Substitutions in a minibinder against a GNAT family acetyltransferase

The binder covers a surface made of the target's N-terminal residues, one face of a helix and part of the C-terminal tail. The target is a GNAT family acetyltransferase from the Rhizobium/Agrobacterium group, and the binder is a 67-residue protein that meets it mainly through three strands. All structures and binding outcomes here are computed estimates, and none has been tested experimentally.

Target sequence: MLLVPATTADIGDIVELVNKAYRDENPKGGWTDERELLAGPRIGEERLADMIAHENCVVLLCRRYEDAKLIGCVAVKEMEHGMWHLSLLAVDPALQAAGLGRAILTAAEKYVLEREGRSIQITVIGLRKSLLEWYVRRGYAQTGVIEVFPYDDESVGTPLRQDLSLIVLRKSLDRPTSLRSRETYF

Starting binder sequence: MKYSGEYWIVGDGDIIYVVFTVNHDGDIYFFILEVNLKDFKSKEELEEYLEDKLEEVIRQILEKAKR

Predicted complex (target, then binder):
């Protein structure tokens, strides 16, 4: 499986994957599933095109090597003071039991670290307790900040409740002890 | 041409994922490998396999980068 930055040619695949992971009834019990909280698409093509075009944002695509099927993605955007925002972490719901989400998150963290990022911030809908716990197990800590859910921004979906909130979590990135490093000259 | 490569083991069950990163002249490439731990008799055997895979991944990435 290869991770590559998205281009505008990938928008259709990304929209399909993200909406399947966040909104589709087929992946019952998916860890990113928001069907009880939000209706409609998780992201539209225009919002995604804006993300891909933004110089400080990259969408990393995980494609199966054999057939180039898009099976996962994650977006990271550089903010200020070495902080990056991570969003759109998604895995094909048929594969979520395989731990691929952890691997993609690790790759995103290494991407940020290689660009000298110091921390990653995420926001999670507060009612999504299992997702919050999942990020905590990956080393993310609740900051104590709770952001107002953007009820007037239809690009994130149609709220089915009026008690939504965004819990802000953060992880400090340390340069871990590398298991292996190799330098080769040709 | 100068490159460096690393790998990171992710997971705690029989099926794990190995994240390979390859840095080539400031460009960073990622490869994820699924590994079944039942295929290995020791940690040393696994590490040897991953070292060989890292070299293979590096060659594949460098081949594509020439294009």
């Amino acid at each position: 499986m290869l991770l590559v930055p998205a281009t505008t040619a990938d928008i259709g695949d990304i929209v399909e994957l993200v909406n399947k992971a966040y909104r589709d009834e087929n992946p019952k019990g998916g860890w990113t599933d928001e069907r009880e909280l939000l209706a409609g698409p998780r992201i539209g093509e225009e919002r995604l095109a804006d993300m891909i075009a933004h110089e400080n944002c990259v969408v990393l695509l995980c494609r199966r090597y054999e057939d180039a099927k898009l099976i996962g993605c994650v977006a990271v955007k550089e903010m200020e003071h070495g902080m990056w925002h991570l969003s759109l972490l998604a895995v094909d719901p048929a594969l979520q039991a395989a731990g691929l989400g952890r691997a993609i998150l690790t790759a995103a963290e290494k991407y940020v670290l290689e660009r000298e990022g110091r921390s990653i911030q995420i926001t999670v809908i507060g009612l999504r307790k299992s997702l919050l716990e999942w990020y905590v197990r990956r080393g993310y800590a609740q900051t104590g900040v709770i952001e107002v859910f953007p009820y007037d921004d239809e690009s994130v979906g149609t709220p089915l409740r009026q008690d939504l909130s965004l819990i802000v979590l953060r992880k400090s990135l340390d340069r871990p002890t590398s298991l292996r490093s190799r330098e080769t000259y040709f | 041409m100068k490159y460096s490569g690393e790998y990171w083991i992710v997971g705690d069950g029989d099926i794990i994922y190995v994240v390979f990163t390859v840095n080539h002249d400031g460009d960073i490439y990622f490869f994820i490998l699924e590994v079944n731990l039942k295929d290995f008799k020791s940690k040393e055997e696994l590490e040897e396999y991953l070292e060989d895979k890292l070299e293979e991944v590096i060659r594949q990435i460098l081949e594509k980068a020439k294009r």

Each round alters the parent sequence, the best binder up to that point, and is compared with it. Substitutions always refer to the binder.

Round 1. V19T is predicted to bind more weakly. Val19, on the binder's second strand, rests against Ala103, Thr106 and Ala107 of the target helix, whereas the variant cannot be placed reliably on the target. Threonine has nearly the same shape, so the likely cost is a hydroxyl on a largely nonpolar patch. The parent stays.

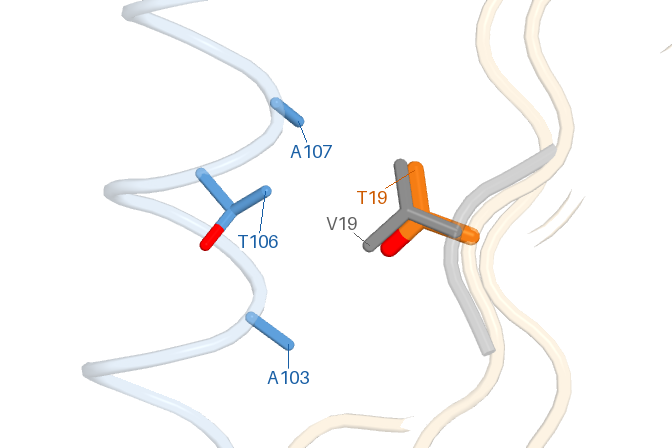
V19T beside target Ala103, Thr106 and Ala107, with the old side chain gray, the new one orange and target residues blue. Dashes in these pictures mark polar contacts in a single prediction; the text follows the consensus of the predictions, so the two can differ.

Round 2. E6N is predicted to be tolerated, leaving binding about the same. Glu6, on the first strand, only grazes target Arg180 and Ser181, while asparagine makes a hydrogen bond to the backbone of target Arg182. That bond brings no evident gain, perhaps because it replaces one with water. The substitution is not kept.

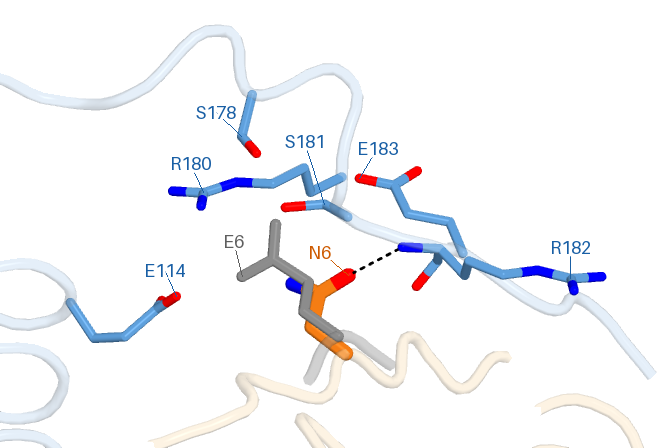
E6N with target Glu114, Ser178 and Arg180 through Glu183.

Round 3. I32M is much less likely to bind, by the model. Ile32, on the third strand, forms a backbone hydrogen bond with target Met1 and nestles against Met1, Ala103 and Ile104. With methionine, no dependable complex emerges. Both side chains are hydrophobic, which suggests that this site needs the compact, branched shape of isoleucine. Ile32 is retained.

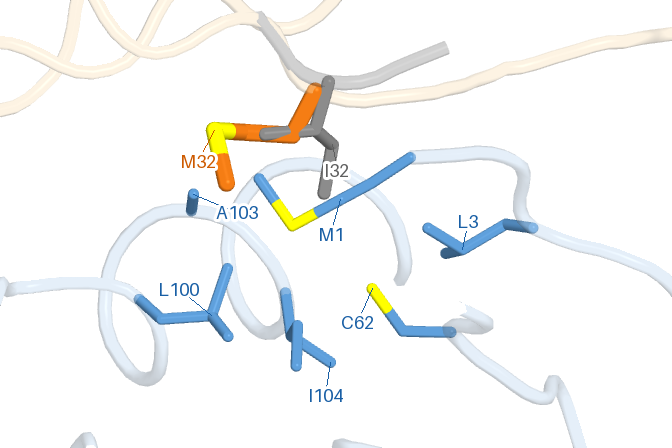
I32M laid onto the parent's pose, near target Met1, Leu3, Ala103 and Ile104.

Round 4. K2E/E6H/Y17M is predicted to be severely damaging. In the parent, Lys2 lies against target Tyr185, Glu6 is peripheral, and Tyr17 on the second strand covers target Met1, Gly99, Leu100 and Ala103. The variant has no trustworthy bound arrangement. Losing the broad ring or reversing the charge at position 2 could each matter, but the effects cannot be separated. All three are discarded.

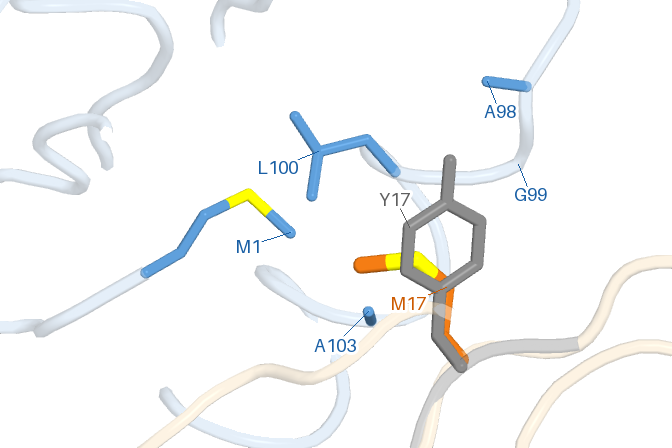
Y17M laid onto the parent's pose, near target Met1, Gly99, Leu100 and Ala103.

Round 5. Y3Q/V19P/I32Y is predicted to bind far more weakly. Binder Tyr3 normally contacts target Thr184 and Phe186, while Val19 and Ile32 meet the target helix. The variant's placement is uncertain. Glutamine removes an aromatic surface, proline removes a backbone hydrogen-bond donor from a strand, and tyrosine may crowd position 32, so no single cause stands out. The parent is unchanged.

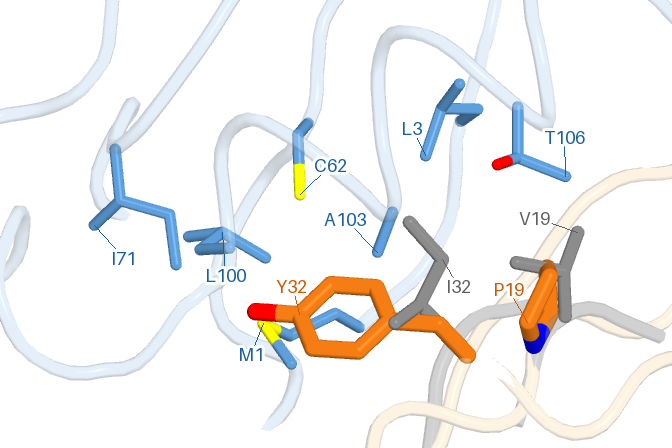
I32Y and V19P laid onto the parent's pose, near target Met1, Leu3, Ala103 and Thr106.

Round 6. E6P is less likely to bind, by the model, and yields no reliable complex. Glu6 makes only glancing contact with the target tail, and asparagine is tolerated here, so the loss of glutamate is an unlikely explanation. Proline more plausibly distorts the first strand. It is dropped.

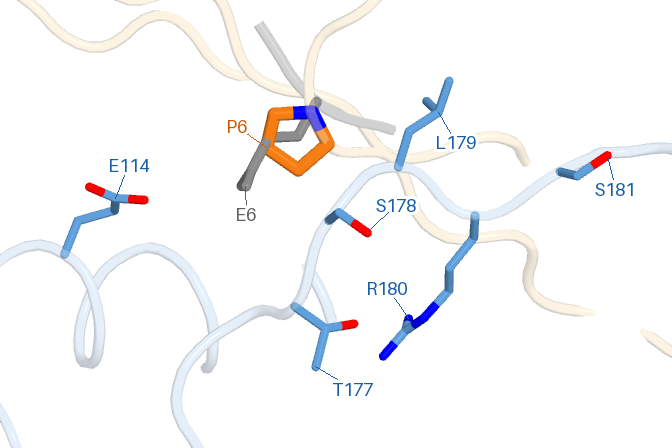
E6P with target Glu114 and Thr177 through Ser181.

Round 7. For V10Y/Y17K/V19W, the predicted damage is large. Val10, on the first strand, touches target Arg102 and Thr106, and Tyr17 and Val19 cover the neighboring helix surface around Ala103. The model cannot settle on a position for the variant. Two bulky rings and a new charge may all suit this close-fitting face poorly. None is carried forward.

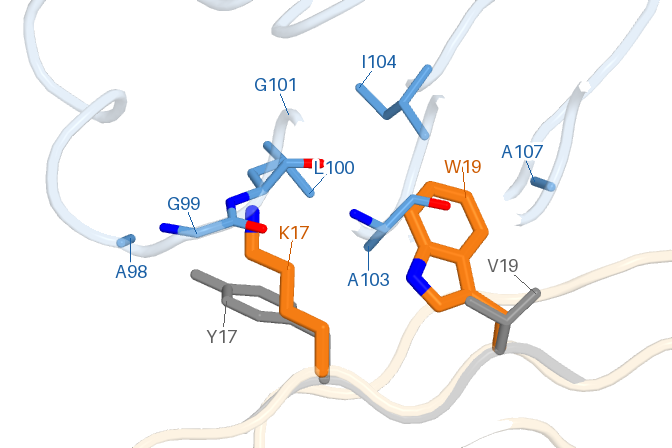
V19W and Y17K laid onto the parent's pose, near target Gly99, Leu100, Ala103 and Ala107.

Round 8. F30I is predicted to bind more tightly. On the third strand, isoleucine preserves the backbone hydrogen bond to target Leu3 and the contacts with Leu3, Ala107 and Tyr111, but gives up the ring's contact with Lys110. Binder Thr21 now reaches Lys110, Asn23 hydrogen-bonds to target Glu114, and Ile28 meets target Arg115, although Phe31 loses target Met1. The smaller side chain may let the sheet sit closer to the helix. This becomes the parent sequence.

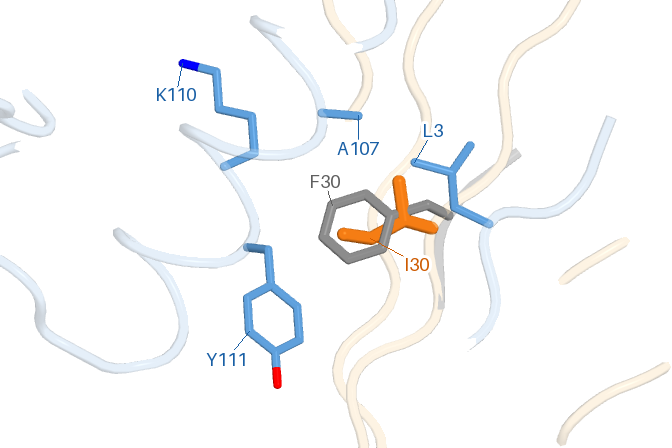
F30I among target Leu3, Ala107, Lys110 and Tyr111.

Round 9. V10W is predicted to be strongly damaging. Valine fits against target Arg102 and Thr106, while the tryptophan variant finds no credible binding position. There is probably too little room for a large ring, which would also fit the result with tyrosine in round 7. Val10 stays.

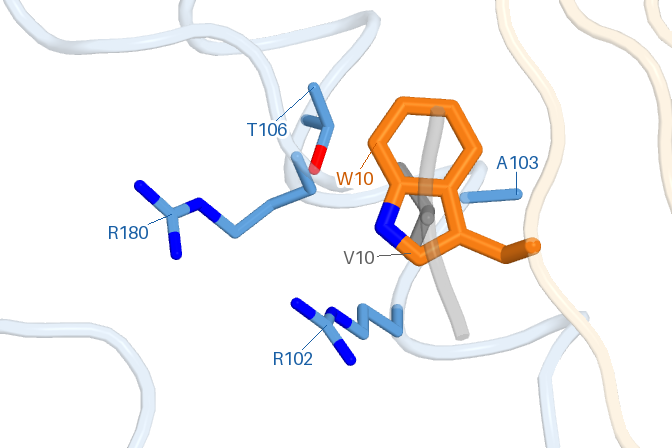
V10W near target Arg102, Ala103, Thr106 and Arg180.

Round 10. By the model, I30L is more likely to bind. Leucine keeps the backbone bond to target Leu3 and still touches Leu3 and Tyr111, but no longer Ala107. The binder shifts, and its Tyr3 picks up contact with target Phe186. The local contacts do not explain the gain, which may come from the repositioning. The parent now carries Leu30.

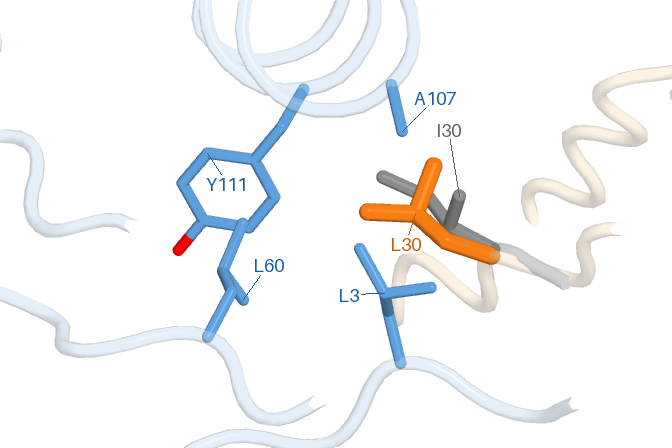
I30L among target Leu3, Leu60, Ala107 and Tyr111.

Round 11. F31Y leaves predicted binding essentially unchanged. Phe31, on the third strand, lies against target Leu2, and tyrosine keeps that contact while also reaching target Met1. The site appears to accept the hydroxyl without rewarding it. The parent keeps Phe31.

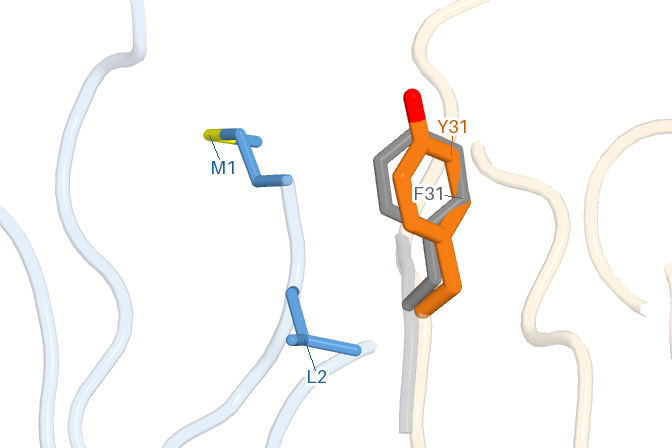
F31Y beside target Met1 and Leu2.

Round 12. L54Q is predicted to bind much more weakly. Leu54, in the binder's helix, only brushes target Thr184, and glutamine only brushes Arg182. The binder moves, bringing its Glu6 against target Ser181. These small changes do not account for the loss. Leucine may instead help hold the binder's helix against its own sheet, and it is retained.

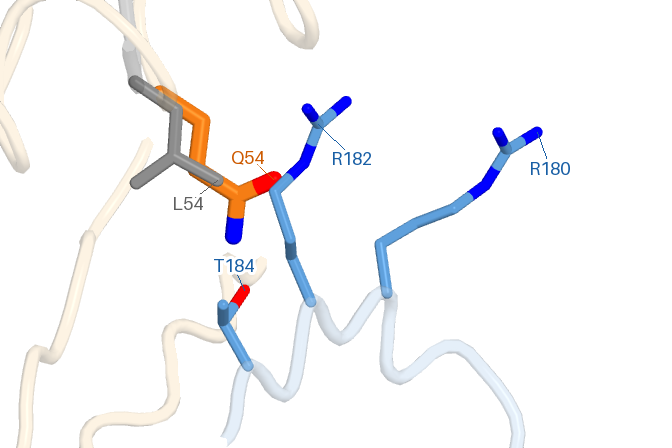
L54Q near target Arg180, Arg182 and Thr184.

Round 13. I28V/F31Y/K64Y is predicted to be advantageous. On the third strand, Val28 touches target Tyr111 and Glu114, where isoleucine touched Glu114 and Arg115, and Tyr31 adds contact with target Met1 and a hydrogen bond to its backbone. In the binder's helix, Tyr64 meets target Leu2 and Val4, where lysine had no lasting contact. As the binder shifts, Ile61 reaches target Leu2 and Leu30 reaches target Ala107, while Tyr17 leaves target Met1. Better cover of the nonpolar N-terminus may help. F31Y alone was neutral, so the gain probably involves one or both of the others. All three enter the parent sequence.

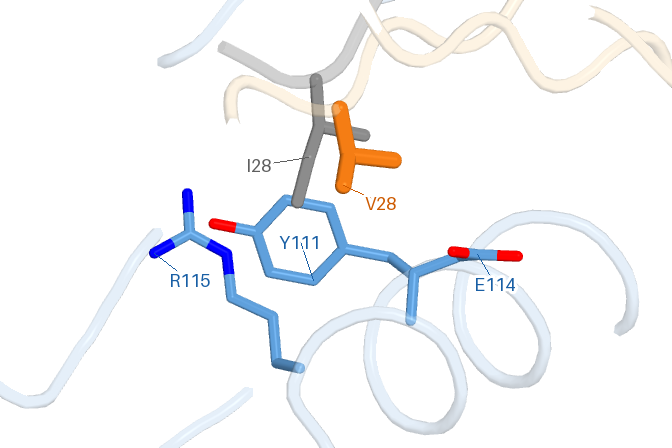
I28V beside target Tyr111, Glu114 and Arg115.

Round 14. M1Y/V19T/E55Y is far less likely to bind, by the model. At the binder's N-terminus, Tyr1 gains a backbone hydrogen bond with target Phe186, and Tyr55 in its helix skims target Arg182; neither original residue had a stable contact. Thr19 keeps target Ala107 but loses Ala103 and Thr106, and Thr21 loses target Lys110. Round 1 makes V19T a likely contributor, though the tyrosines may add to the damage. The set is discarded.

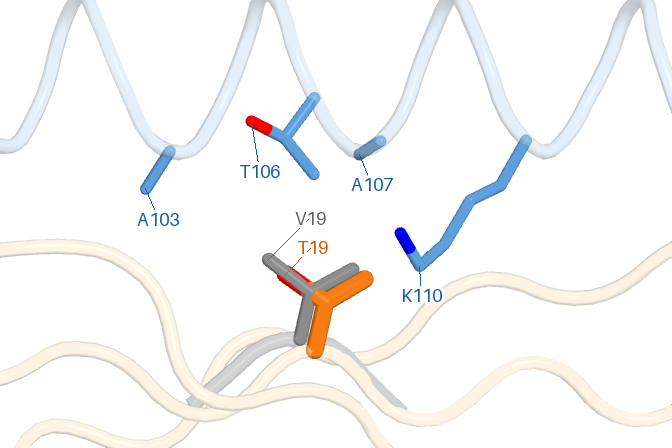
V19T with target Ala103, Thr106, Ala107 and Lys110.

Round 15. E6S/W8E/L30E is predicted to bind more tightly. Glu6 in the parent hydrogen-bonds to target Ser178 but sits near the like charge of Glu114; serine removes that charge and contacts Leu179. On the same strand, Glu8 keeps tryptophan's contact with target Lys110 and adds a salt bridge. Glu30 preserves leucine's contacts and backbone bond, adding contact with Lys110 and a hydrogen bond to the backbone of target Tyr111. Binder Lys2, Tyr3 and Thr21 gain interactions with target Tyr185, Thr184 and Glu114, respectively, while Tyr31 loses its hydrogen bond to target Met1. Better charge matching is a plausible reason, though no substitution is isolated. All three are carried forward.

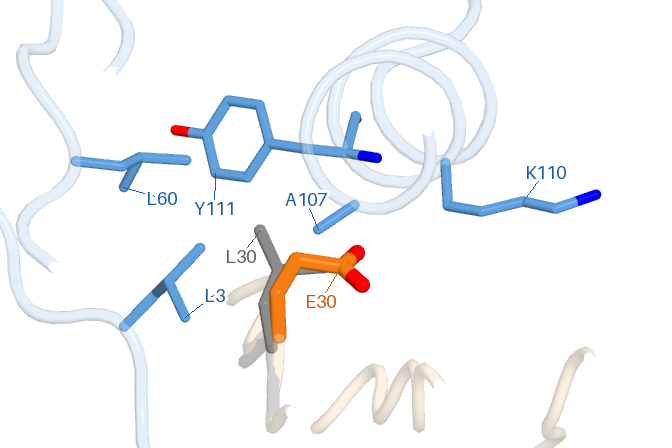
L30E among target Leu3, Ala107, Lys110 and Tyr111.

Round 16. E8A/N23D/V28L is predicted to be highly damaging, and its bound position is unresolved. Alanine cannot make the salt bridge to target Lys110. Aspartate puts a negative charge where Asn23, on the second strand, hydrogen-bonds to target Glu114. Leucine enlarges a side chain that fits against target Tyr111, Glu114 and Arg115. Any of these could contribute, and the parent stands.

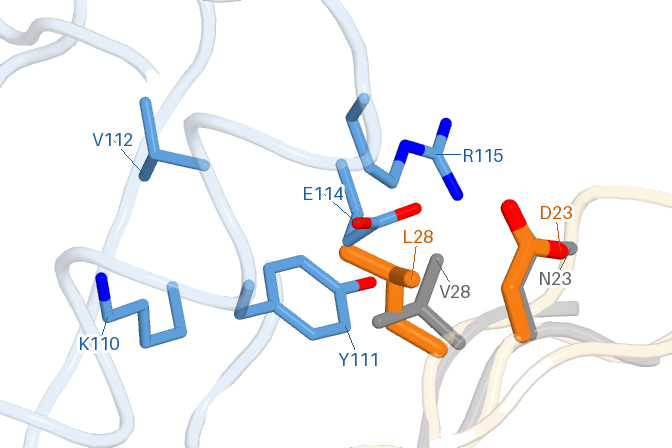
V28L and N23D laid onto the parent's pose, near target Lys110, Tyr111, Glu114 and Arg115.

The best design is the round 15 sequence, which carries E6S/W8E/I28V/F30E/F31Y/K64Y relative to the start. It is predicted to bind far more tightly than the starting binder, and its interface is modeled with confidence.

Final binder sequence: MKYSGSYEIVGDGDIIYVVFTVNHDGDVYEYILEVNLKDFKSKEELEEYLEDKLEEVIRQILEYAKR

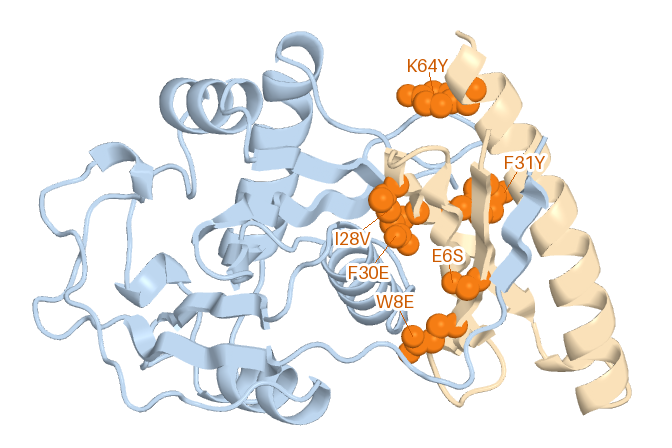
The final complex, with the target pale blue, the binder pale orange and side chains that differ from the start as orange spheres.

The predictions favor a binder that makes backbone hydrogen bonds at both ends of the target: positions 30 and 32 with target Leu3 and Met1, and positions 3 and 5 with target Thr184 and Arg182. Against the target helix, they favor compact, branched, nonpolar side chains at Val10, Val19 and Ile32, with Tyr17 alongside. Position 30 does better with isoleucine or leucine than with phenylalanine, and accepts glutamate in combination with other changes.

Around this center, the favored design covers target Leu2 with Tyr31, Ile61 and Tyr64, and offers target Glu114 a neutral partner in Asn23. It also pairs opposite charges: binder Glu8, Glu51, Glu55 and Lys2 with target Lys110, Arg180, Arg182 and Glu183, respectively. The individual value of these contacts is not established. The predictions argue against a large ring at position 10, threonine at 19, methionine at 32, proline at 6 and glutamine in place of Leu54, and they suggest keeping negative charge away from target Glu114.